The target was the mRNA interferase of Curtobacterium sp. Leaf261.

Target sequence: MVIRRGDVHWARLTQTDGLVKRRPVLVVQADRFNRSRIGSVLVVPLTSNTAAGEYPGNVFVPSSVSGLARDSVVTTPEVRSLQRHEVDERIAELPLSLVRDVDRGLRLVLGL

Starting nanobody, numbered sequentially along the chain: QVQLVESGGGSVQAGGSLRLSCAASGYTDSIYIMAWFRQAPGKGDERVAVILTADGITNYADSVKGRFTISQDNAKNTVYLQMNSLKPEDTALYYCASYIRDPLGRTRQNWGQGTQVTVSS

The predicted pose of the binder on its target:
Amino acid sequence: MVIRRGDVHWARLTQTDGLVKRRPVLVVQADRFNRSRIGSVLVVPLTSNTAAGEYPGNVFVPSSVSGLARDSVVTTPEVRSLQRHEVDERIAELPLSLVRDVDRGLRLVLGL
Amino acid sequence: QVQLVESGGGSVQAGGSLRLSCAASGYTDSIYIMAWFRQAPGKGDERVAVILTADGITNYADSVKGRFTISQDNAKNTVYLQMNSLKPEDTALYYCASYIRDPLGRTRQNWGQGTQVTVSS
């Protein structure tokens, strides 16, 4: 399976209660790392709670471009490191303009 | 702040065509998504078309796919909805929405007042 920055995938995420749920995630790891032998992938989850789009740095994504059933928000503070085997099938490639918005949000929330 | 003004609505026979316009003014550089919605009497809102303004990528509701086309003229800060092969069930108040990103990175929605489309059998 090819993992690229800016792609939306299903992934198995461990929640705070210890249960694993299948959630949509955006790959934010640079492609030179994605093409390497590194076993981990940096991702950001998407939530269908669209009110989250009102928080600074978060990015609203219409269902028409995410491939998901509902509108969603990329929650930029929630950067996660997953093992490659926890990343499942690709759903969509985000348009570059929205990836750029995520980049700005990541810089904001990470203080870069 | 962004202001949106729709125009081009009216009455038409089934099978006919109309072209709606949505003119944006104000902080239009902050707009990254434009959409057309419709509300028929007694029904909820339906998003019929979406355009990402920077990339020009479009998408449509299944109910209008193949009949409606969203397009943009960035020089005029205007989006259009070309509606062909109109049906009586397309009768609705059509309004546009803009999705803007404020300087803090928050997403805000703005709505126009709408333009009425009536399709007679």

All structures and binding outcomes described here were predicted computationally rather than measured.

Following substitution of L to I at position 104, in the binder's CDR3, the complex showed essentially unchanged predicted binding. The leucine had only grazed target P56, G57 and L108, and the isoleucine stayed similarly marginal, near P56 and L108. A salt bridge appeared elsewhere, between binder D55 and target R100, without evident benefit. The starting design remained the reference, the best design so far.

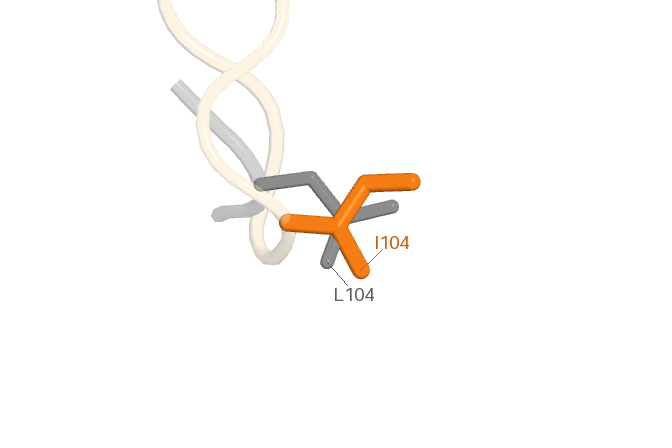
L to I at position 104, with the old side chain gray and the new one orange; target residues, blue in close-ups, are too distant to be drawn here. Here and below, any dashes link polar atoms that lie close in one sampled model; the description keeps to bonds found in a majority of the models.

When I to V at position 33 was introduced into CDR1, predicted binding was weakened. The isoleucine had rested against target P62, whereas the valine variant could not be placed reliably on the target and was discarded. Valine is one carbon smaller, so it may have fallen short of the proline ring.

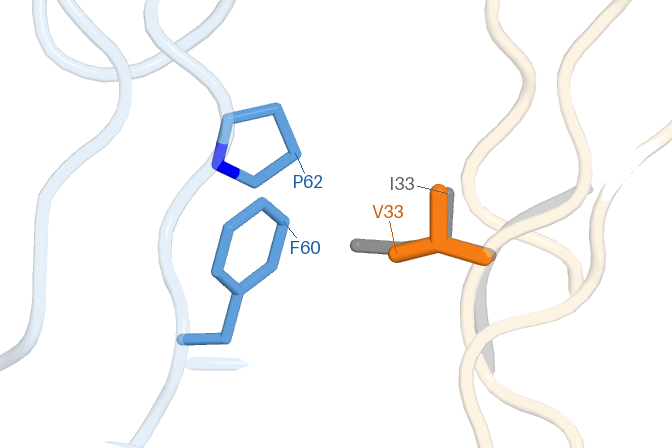
I to V at position 33, with target F60 and P62.

The binder bearing A to S at position 54 in CDR2 and R to Y at position 101 in CDR3 was predicted to engage the target less tightly than the reference. Binder A54 had merely brushed target S97, but R101 had hydrogen-bonded to the backbone of target N58 and formed a salt bridge with target D101, despite the like charge of target R104 nearby. The variant gave no dependable complex and was dropped. Losing the arginine was a plausible cause, although the two substitutions were not separated.

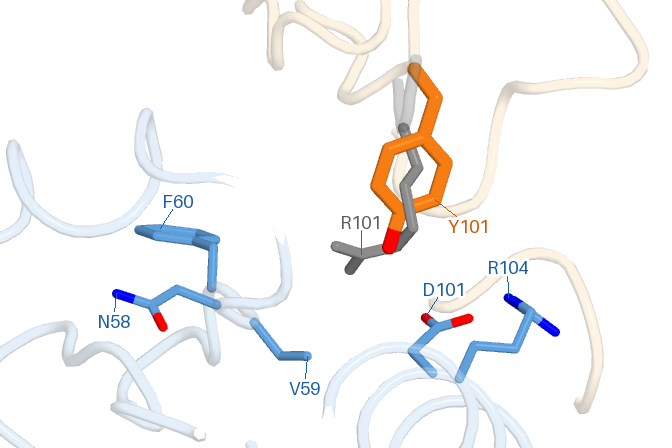
R to Y at position 101, laid onto the reference pose, with target N58, D101 and R104.

Together, I to L at position 33 and T to R at position 107 left the binder with weaker modelled binding. Binder I33 had contacted target P62, while T107, in CDR3, had lain against target G53 and F60 and shared a backbone hydrogen bond with G53. The variant's binding mode was uncertain, so neither the altered branching of leucine nor the bulk and charge of arginine could be singled out. Neither was kept.

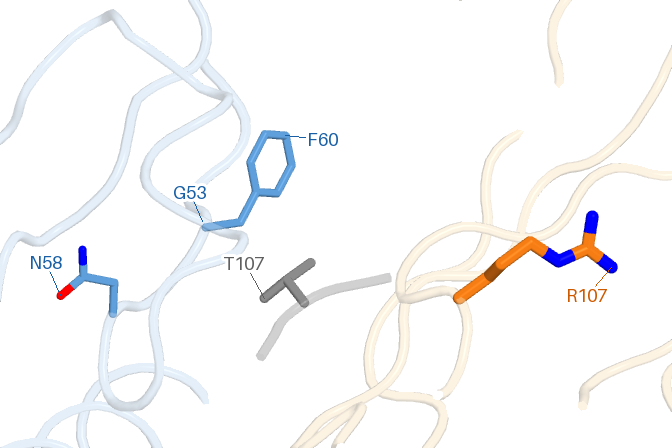
T to R at position 107, laid onto the reference pose, with target G53, N58 and F60.

Comparison of A to G at position 54 with the reference gave a tie in predicted binding. With or without its methyl group, this residue only skirted target S97. Binder Y32 gained a hydrogen bond to the backbone of target F60 and contact with target D101, but these brought no net advantage, and the alanine stayed.

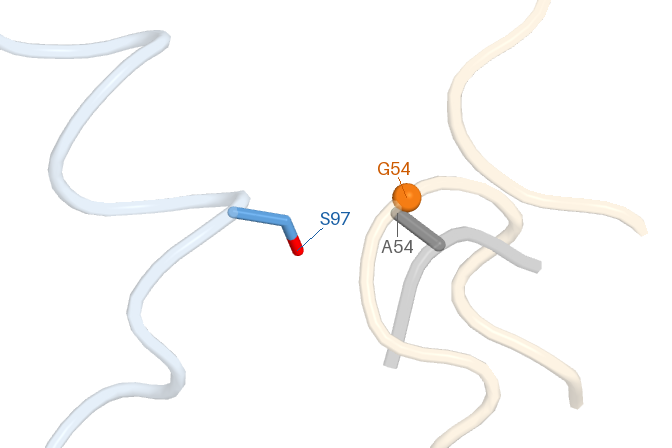
A to G at position 54, with target S97.

With N to K at position 59, in CDR2, predicted binding improved. The asparagine had touched target S64 and hydrogen-bonded to its backbone. The lysine gave up that bond but lay across both S64 and V65, suggesting that its long aliphatic stem suited this short target helix better than a compact amide did. This variant became the reference.

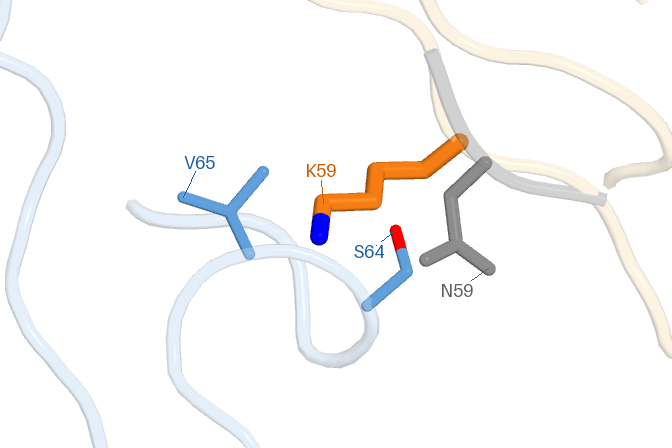
N to K at position 59, with target S64 and V65.

Following G to L at position 105, in CDR3, the complex showed improved predicted binding. The glycine had hovered at the edge of the target loop from Y55 to N58. The leucine formed a backbone-to-backbone hydrogen bond with target G57 and settled against R104 and L108 on a target helix. It probably covered nonpolar surface there that glycine, lacking a side chain, had left exposed. The substitution was carried forward.

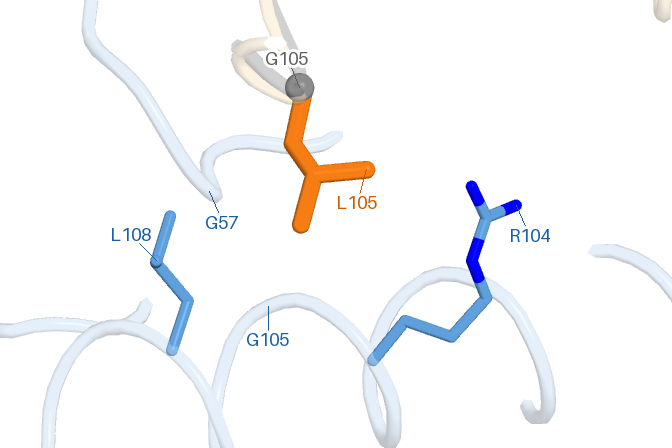
G to L at position 105, with target G57, R104 and L108.

When I to A at position 100 was introduced into CDR3, computed binding improved. Neither residue made lasting contact with the target, so direct interactions did not explain the gain. Binder Y32 acquired a hydrogen bond to the backbone of target F60, but that bond had also appeared without benefit in the glycine variant at position 54. An indirect effect on loop conformation was possible. A100 joined K59 and L105 in the reference.

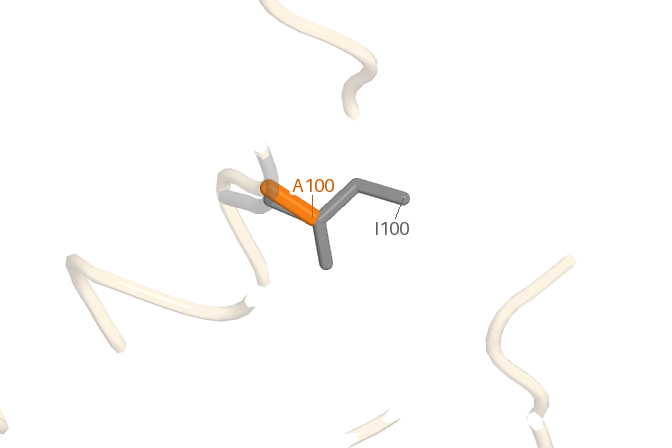
I to A at position 100, with no target residue near enough to be drawn.

The binder bearing T to S at position 107 was expected to hold the target less tightly than the reference. Serine preserved the backbone hydrogen bond with target G53 but no longer fitted closely against that residue. Threonine's additional methyl group seemed to supply useful packing beside the glycine, and T107 was retained.

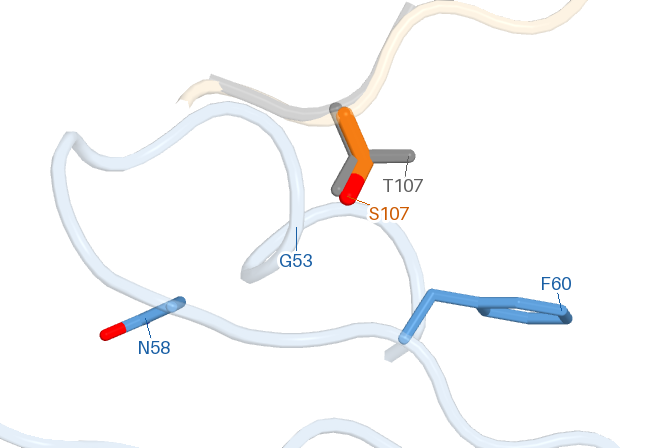
T to S at position 107, with target G53, N58 and F60.

Reverting both K to N at position 59 and L to G at position 105 left the binder with far weaker predicted binding. The asparagine recovered its bond to the backbone of target S64 but did not reach V65. The glycine kept the backbone bond with target G57 while losing contact with target R104 and L108. That bond therefore did not require leucine, and the decline pointed to lost side-chain packing at one or both sites. The reference was unchanged.

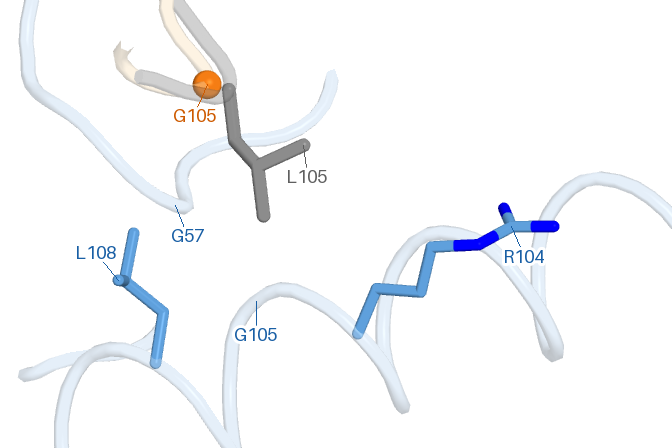
L to G at position 105, with target G57, R104 and L108.

Setting L to Y at position 105 against the reference gave the advantage in modelled binding to the reference. Tyrosine made the same backbone bond with target G57 and also met target R104 and L108, so its contact partners did not account for the difference. A flat ring with a polar tip may have matched this surface less well than leucine, which was kept.

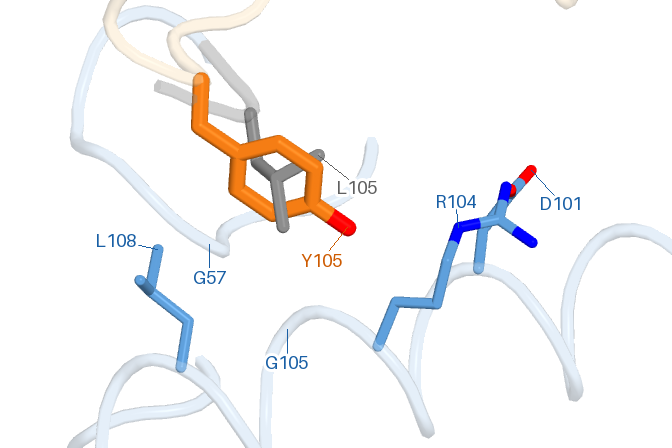
L to Y at position 105, with target G57, D101, R104 and L108.

With Y to R at position 32 in CDR1 and L to M at position 104 in CDR3, predicted binding strengthened. The tyrosine had leaned on target L98 and bonded to the backbone of target F60; the arginine exchanged these contacts for a salt bridge with target D101. The methionine, like the leucine before it, only skimmed target P56, G57 and L108, while binder L52 gained contact with target V65. The new charge pair was a reasonable explanation, but neither substitution was tested alone. Both entered the reference.

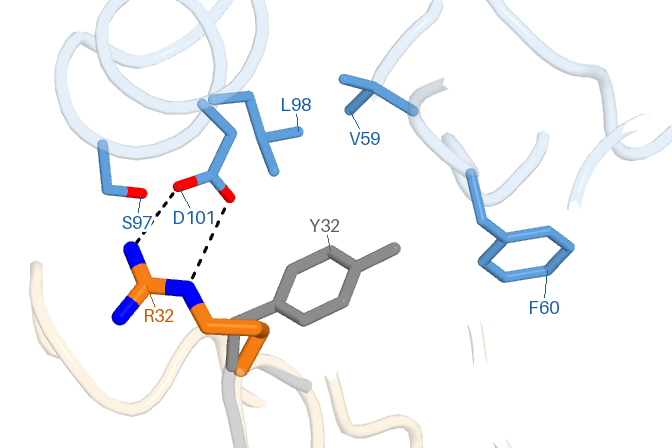
Y to R at position 32, with target F60, L98 and D101.

Following L to F at position 52 in CDR2 and L to P at position 105, the complex showed severely impaired predicted binding. Binder L52 had nestled among target V65, P95 and L98, and L105 had engaged target G57, R104 and L108. No trustworthy arrangement emerged for the variant, which was set aside. Phenylalanine may have crowded its site, and proline, which restricts the backbone and lacks an amide hydrogen, may have disturbed CDR3; either could have contributed.

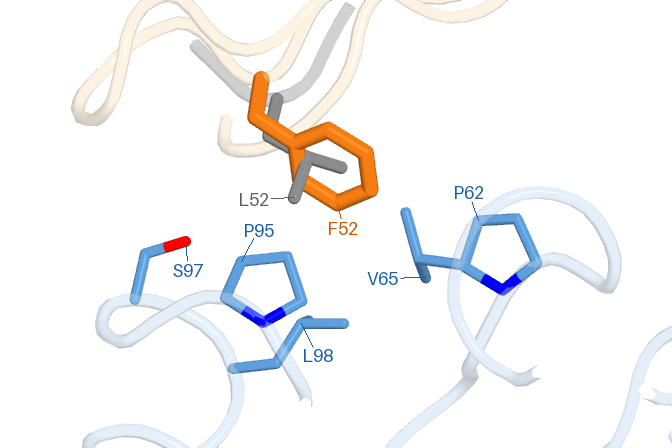
L to F at position 52, with target V65, P95 and L98.

When K to N at position 59 was introduced on its own, predicted binding was weakened. The lysine had spanned target S64 and V65, whereas the asparagine touched only S64, this time without a hydrogen bond. This supported the inference that reach toward V65 mattered, and the lysine remained.

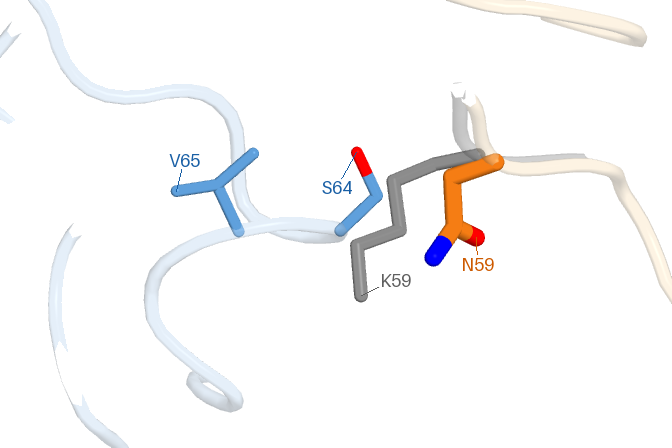
K to N at position 59, with target S64 and V65.

The binder bearing L to E at position 52 was predicted to engage the target far less tightly than the reference. The leucine had covered target V65, P95 and L98, but the glutamate variant could not be positioned with confidence. Burying a carboxylate among these nonpolar residues would probably strip away its water without offering a compensating charge. L52 was preserved.

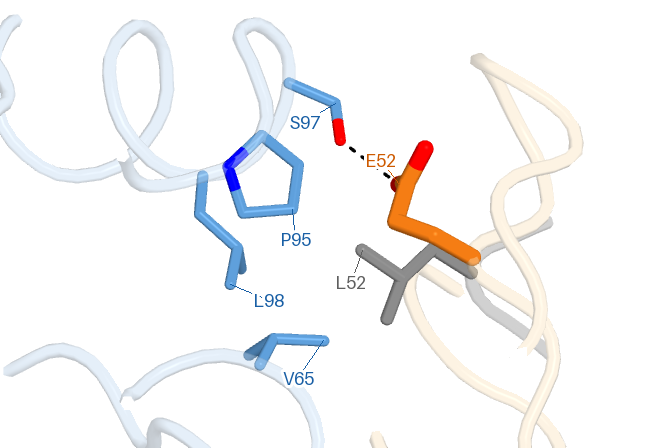
L to E at position 52, with target V65, P95 and L98.

Substituting D to S at position 55, in CDR2, left the binder with lower predicted affinity. The aspartate had sat against target S97 and hydrogen-bonded to both its backbone and its side chain. Serine made neither bond and scarcely reached S97, presumably because a short hydroxyl side chain could not replace a carboxylate with two accepting oxygens. The variant was not adopted.

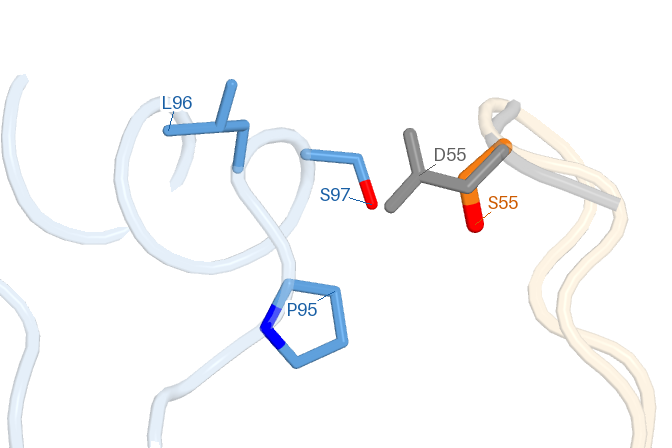
D to S at position 55, with target P95, L96 and S97.

In the comparison of L to R at position 105 with the reference, predicted binding strongly favored the reference. Arginine maintained the backbone bond with target G57 and the contacts with target R104 and L108. Elsewhere, however, binder I33 lost contact with target F60, and binder R101 lost both its bond to the target G57 backbone and its packing against target D101. A further positive charge beside target R104 may have unsettled this region. Leucine was again retained.

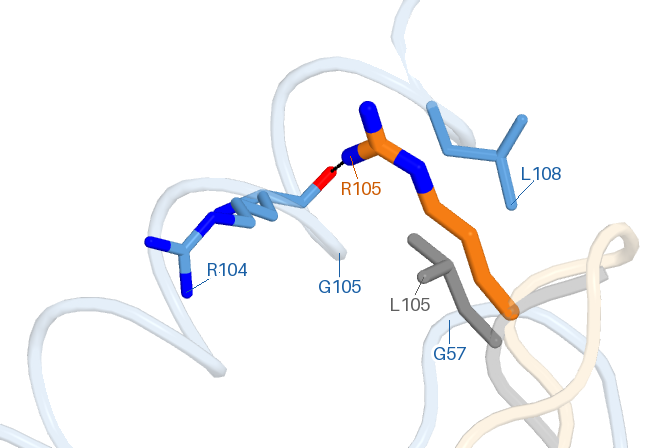
L to R at position 105, with target G57, R104 and L108.

With R to G at position 101 and R to H at position 106, both in CDR3, computed binding weakened greatly. Binder R101 had bonded to the backbones of target G57, N58 and D101, whereas glycine hardly reached D101. Binder R106 had lain against target E54 and P56, and histidine kept only P56. In addition, binder I33 lost target F60, and binder L105 lost its bond to target G57 and its contact with target R104. New contacts from binder R32, P103 and M104 to target D101, R104 and L108, respectively, did not compensate. The spread of the losses suggested that one or both arginines helped organize the loop, and both were kept.

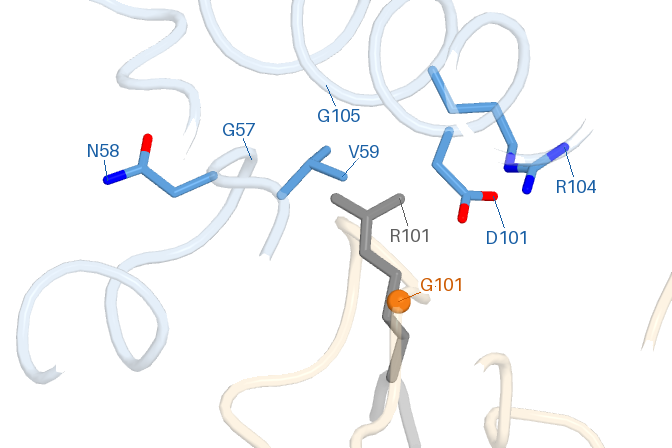
R to G at position 101, with target G57, N58, D101 and R104.

The best design overall combined Y to R at position 32, N to K at position 59, I to A at position 100, L to M at position 104 and G to L at position 105. Its predicted binding was far better than that of the starting nanobody, and its interface was modelled with confidence.

Final sequence: QVQLVESGGGSVQAGGSLRLSCAASGYTDSIRIMAWFRQAPGKGDERVAVILTADGITKYADSVKGRFTISQDNAKNTVYLQMNSLKPEDTALYYCASYARDPMLRTRQNWGQGTQVTVSS

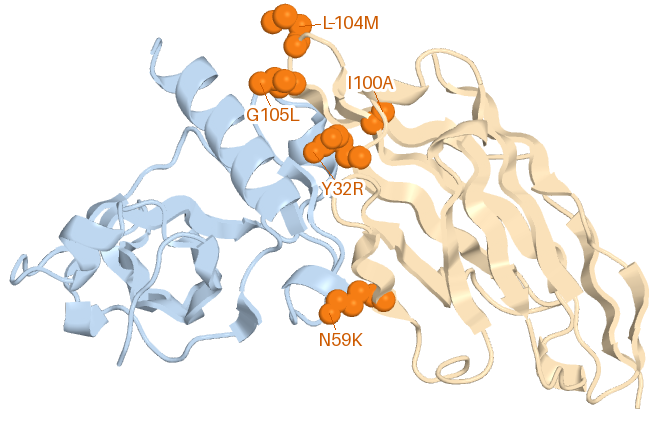
The final complex, with the target pale blue, the binder pale orange and the side chains that differ from the start as orange spheres.

Taken together, the predictions favored medium-sized aliphatic binder side chains on the target's nonpolar surfaces: I33 against F60 and P62, L52 among V65, P95 and L98, and L105 against R104 and L108. They also favored a long lysine at position 59 reaching target V65, aspartate at 55 bonding to target S97, threonine at 107 beside target G53, and alanine over isoleucine at the noncontacting position 100. Arginines at binder positions 32 and 101, near target D101, and at 106, near target E54, were supported only by paired substitutions. Binder R47, I57 and Y99 also contacted the target but were never varied, while positions 54 and 104 tolerated conservative change. The predictions argued against shortening the side chains at 33, 55, 59 or 107, against a negative charge at 52, and against tyrosine, glycine or, markedly, arginine at 105.